# A nanobody against a DjlA domain protein

The binder covers a mostly helical surface of Co-chaperone DjlA N-terminal domain-containing protein, from Planctomycetota, where methionines and a phenylalanine lie among charged residues. Every complex here is a computer model, and every outcome a prediction rather than a measurement.

Target sequence: MPQFRAMMERMLADGQIDAQEVEELRAFLYADGKIDRKEAEFLLELHRRIERVTPAFERFFYQAIKSHILTDGAIDREEVTWLRSMILADGKVDEREKKLLRELKGEAKAISPEFDQLYAECILA

Starting nanobody (VHH): QVQLQESGGGSVQAGGSLRLSCVASGSIRRIFLMDWYRQAPGKQRELVAGIFSAGLTKYGDFVKGRFTISRDNAKNTVYLQMDSLKPEDTAVYYCAAIIKDLGGDSGDYWGHGTQVTVSS

Numbering runs sequentially along each chain, without an antibody scheme. All mutations are in the binder, and each mutant is built on and compared with the incumbent, the best design so far.

## 1. L33K

L33, in CDR1, rests against target R10. What happens with lysine there?

The mutation is predicted to be strongly deleterious, and no reliable binding pose emerges. Lysine probably both loses hydrophobic packing and repels the arginine.

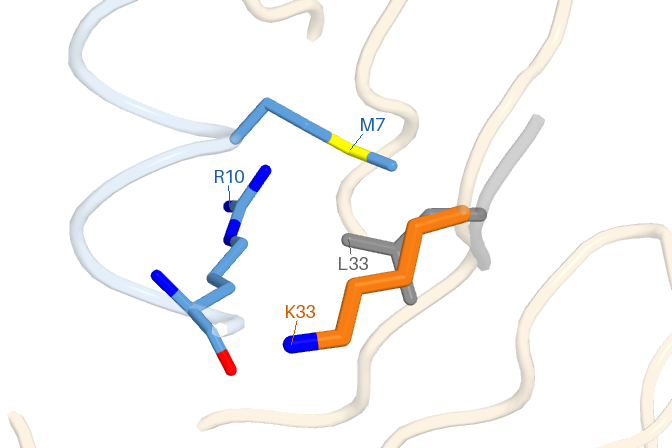
L33K laid onto the incumbent's pose near target M7 and R10, with the old side chain gray, the new one orange and target residues blue. These views use one predicted model apiece and draw its polar contacts as dashes; only those that persist from model to model count as bonds in the text.

## 2. G55P, L56P, G107L

In CDR2, G55 and L56 hydrogen-bond through their backbones to target E24, and L56 lies against target Q20, E21 and E24. G107, in CDR3, grazes target Q3. How do two prolines and a leucine fare?

Together they are predicted to be highly deleterious, leaving the pose uncertain. Proline has no backbone NH to offer a carboxylate, a plausible cause, though no mutation is isolated.

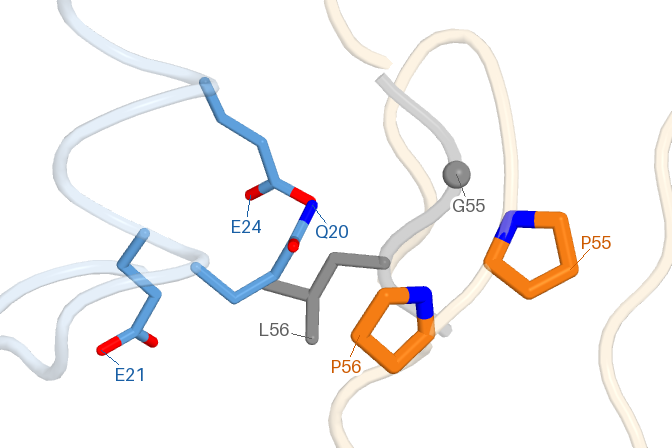
G55P and L56P beside target Q20, E21 and E24.

## 3. R30K

R30, in CDR1, leans on target A31. Does exchanging one basic residue for another matter?

The prediction is neutral, and the incumbent stays. K30 makes no lasting target contact, suggesting that the touch on A31 contributes little.

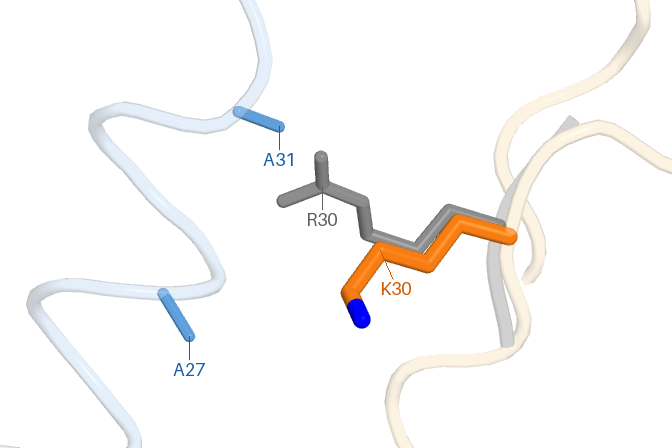
R30K near target A27 and A31.

## 4. G55D

G55 meets target E24 through its backbone. What does aspartate do here?

It is predicted to be strongly deleterious, with no dependable pose. Its negative charge may repel E24, and the turn may also need glycine's flexibility.

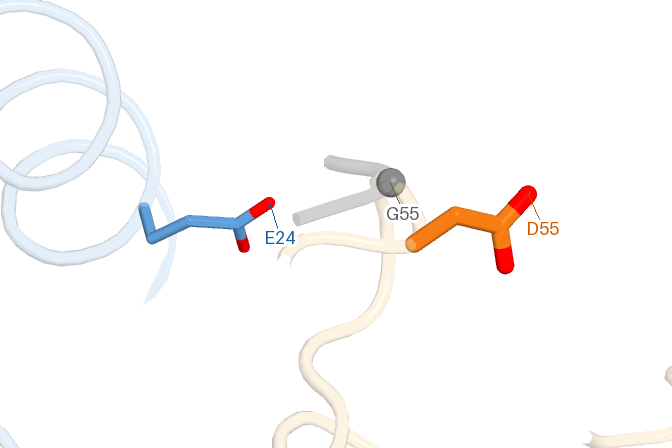
G55D beside target E24.

## 5. F32A, G55S, D108E

F32, in CDR1, covers target A27, F28 and A31. G55 bonds to target E24, and D108, in CDR3, forms a salt bridge with target R10. What follows from changing all three?

This mutant is predicted to be deleterious, and the pose shifts. A32 reaches only F28, S55 has no stable contact, and E108 merely brushes target Q3. Binder R30 gains a salt bridge to E24, but links from binder R29 to target D32, Y37 to R10 and S53 to E24 break. Losing the aromatic ring or the glycine could have loosened the fit.

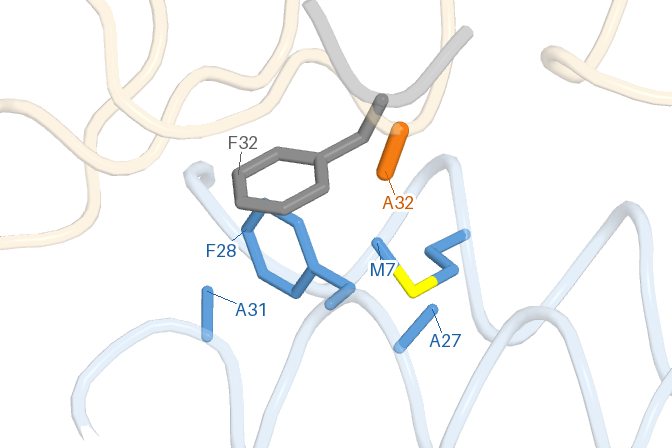
F32A near target M7, A27, F28 and A31.

## 6. F52K, G107T

F52, in CDR2, nestles among target M7, R10, M11 and E24, while G107 skims target Q3. How do lysine and threonine compare?

The pair is predicted to be severely deleterious, and the model settles on no clear pose. Burying a charge against the methionines is the likelier cause, though G107T may contribute.

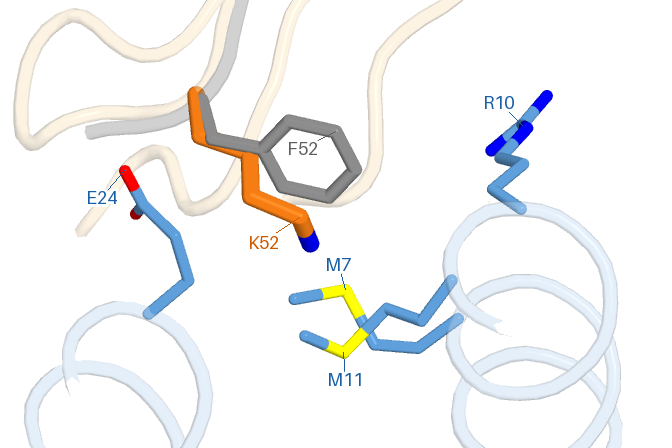
F52K laid onto the incumbent's pose among target M7, R10, M11 and E24.

## 7. L33P, G107D, D108N

L33 and D108 both engage target R10, by packing and by charge, and G107 lies at the edge of target Q3. What is the combined effect?

It is predicted to be strongly deleterious, without a trustworthy pose. Proline may distort the backbone and asparagine cannot form a salt bridge, but their shares cannot be separated from that of G107D.

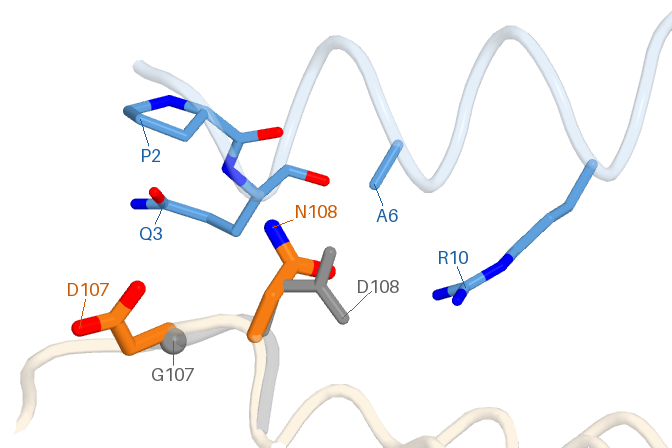
G107D and D108N laid onto the incumbent's pose near target P2, Q3, A6 and R10.

## 8. S53K, K58H

In CDR2, the S53 backbone bonds to target E24. K58 pairs with target E21 and hydrogen-bonds to the backbone of target R10. What comes of lysine at 53 and histidine at 58?

The prediction is highly deleterious, with the pose unresolved. Histidine, shorter and mostly uncharged, probably cannot replace the bonds of K58, although it is not tested alone.

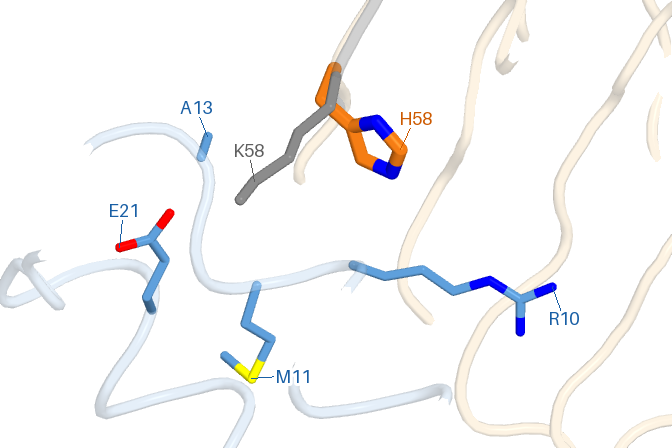
K58H laid onto the incumbent's pose near target R10, M11, A13 and E21.

## 9. F52G

The F52 ring touches target M7, R10, M11 and E24. What if the side chain is removed?

Removal is predicted to be strongly deleterious, and no convincing pose remains. This single mutation suggests that the ring is a hydrophobic anchor.

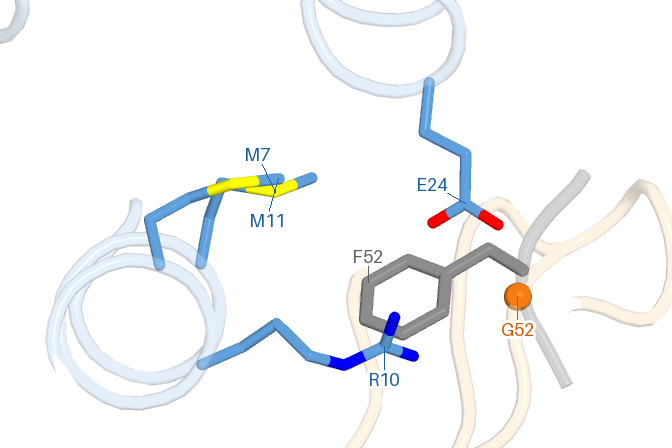
F52G among target M7, R10, M11 and E24.

## 10. A54L

A54, in CDR2, makes a backbone hydrogen bond to target E24. What does a larger side chain do?

Leucine is predicted to be strongly beneficial, and this mutant becomes the incumbent. L54 keeps the bond and lies against target E23, E24 and A27, while framework L47 now touches target R10. Leucine likely covers helix surface that alanine cannot reach, including the glutamates' nonpolar stems.

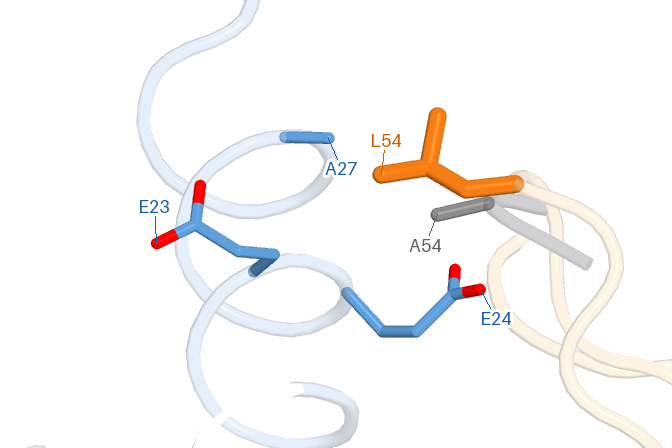
A54L beside target E23, E24 and A27.

## 11. I98F, S106Y

In CDR3, I98 contacts target A6 and M7, and S106 touches target Q3, bonding to it through the backbone. How do two aromatic residues fare?

They are predicted to be beneficial, and both carry forward. F98 meets target F4, M7 and F28. Y106 also meets F4 and F28, and packs and hydrogen-bonds with target E39. Binder L33 gains contact with A6. The rings appear to form an aromatic cluster with the target, though neither can take sole credit.

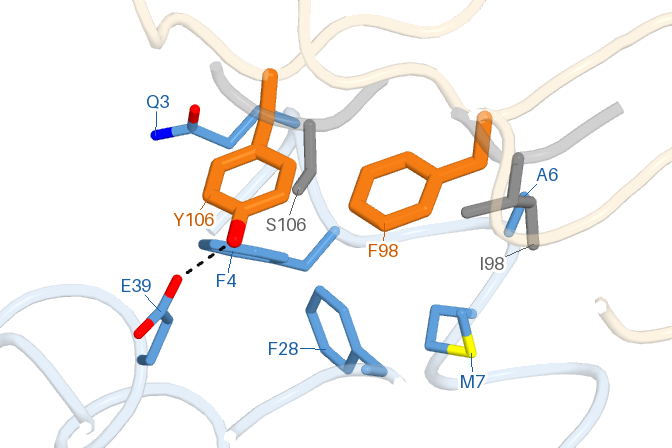
I98F and S106Y near target Q3, F4, A6, M7, F28 and E39.

## 12. F52Y, L56G

F52 sits on target M7, R10, M11 and E24, and L56 on target Q20, E21 and E24. What results from adding a hydroxyl to one and stripping the other's side chain?

The combination is predicted to be deleterious. Y52 hydrogen-bonds to E21 but leaves M7 and R10, G56 retains only the backbone bond to E24, and binder Y37 loses its bond to R10. The new polar contact apparently fails to repay the lost packing.

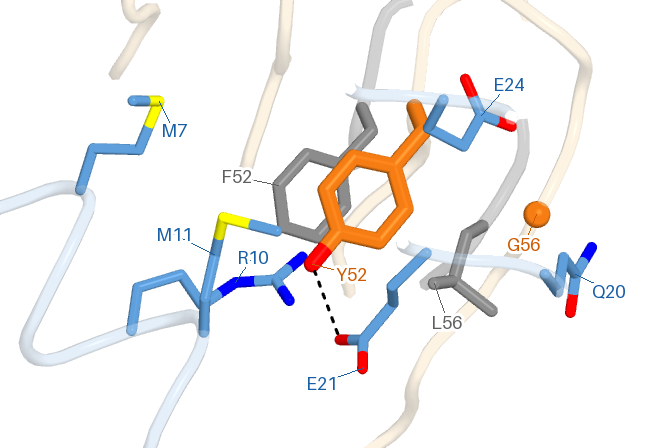
F52Y and L56G near target M7, R10, M11, Q20, E21 and E24.

## 13. R30K, S53R, F98I

R30 now only grazes target A31, the S53 backbone bonds to target E24, and F98 contacts target F4, M7 and F28. What do these mutations do together?

The predicted effect is deleterious. K30 bonds to the A31 backbone and R53 keeps the E24 bond, but I98 touches only target Q3 and M7. Since R30K was neutral earlier, lost aromatic packing is a reasonable suspect, though unproven.

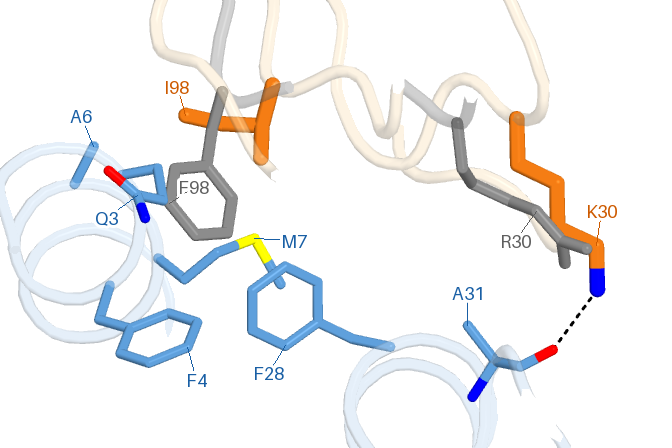
F98I and R30K near target Q3, F4, A6, M7, F28 and A31.

## 14. I31V, S53R, D108E

I31, in CDR1, has no persistent target contact. S53 bonds to target E24, and D108 now pairs with target R5. How does this set compare?

It is predicted to be beneficial, and all three mutations enter the incumbent. V31 stays off the target, R53 and E108 keep their predecessors' bonds, and binder K58 gains contact with target A13. These nearly unchanged contacts do not explain the gain.

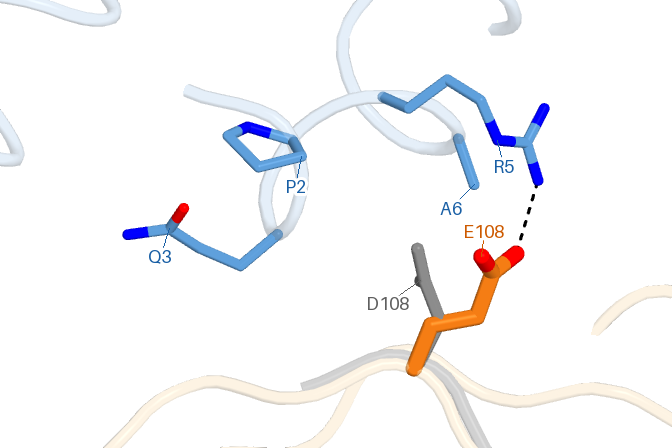
D108E near target P2, Q3, R5 and A6.

## 15. L33W

L33 now fits against target A6, M7 and R10. What happens with tryptophan?

The substitution is predicted to be deleterious. W33 touches the same residues, but binder Y37 and L47 lose R10, and binder F32 loses target A31 while gaining M7. The bulky ring probably displaces its neighbors.

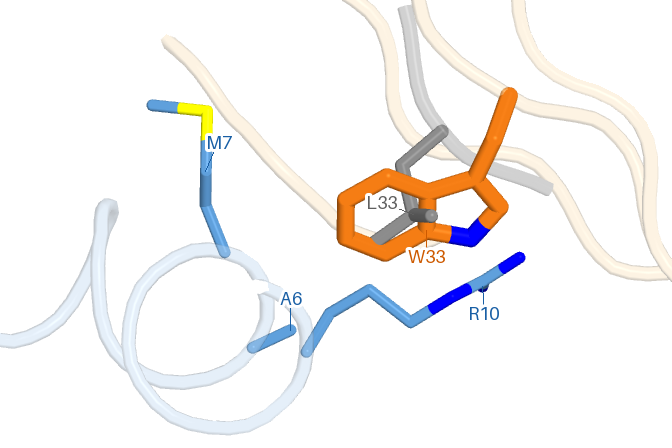
L33W beside target A6, M7 and R10.

## What this target wants

The best design is mutant 14, carrying I31V, S53R, A54L, I98F, S106Y and D108E. It is predicted to be much better than the start, with a confidently modelled interface.

Final sequence: QVQLQESGGGSVQAGGSLRLSCVASGSIRRVFLMDWYRQAPGKQRELVAGIFRLGLTKYGDFVKGRFTISRDNAKNTVYLQMDSLKPEDTAVYYCAAFIKDLGGDYGEYWGHGTQVTVSS

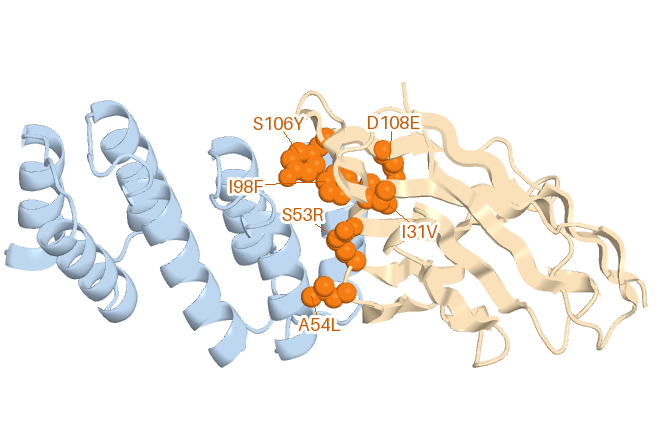
The final complex, with the target pale blue, the binder pale orange and side chains that differ from the start as orange spheres.

The predictions favor a hydrophobic center: binder F52 on target M7 and M11, and a moderately sized leucine at 33 beside target R10. They favor extending it with leucine at 54 along the target helix and aromatics at 98 and 106 against target F4 and F28.

The binder's backbone from 53 to 56 holds target E24, with glycine preferred at 55. Binder F32 and L56 add packing, and D35 and Y37 bond to target R10. Binder K58 pairs with target D14 and E21, and E108 with target R5, though these pairings are not tested alone.

The predictions disfavor lysine or tryptophan at 33, loss of the ring at 52, and aspartate at 55. Prolines at 33, 55 and 56 also look risky, although they appear only alongside other mutations.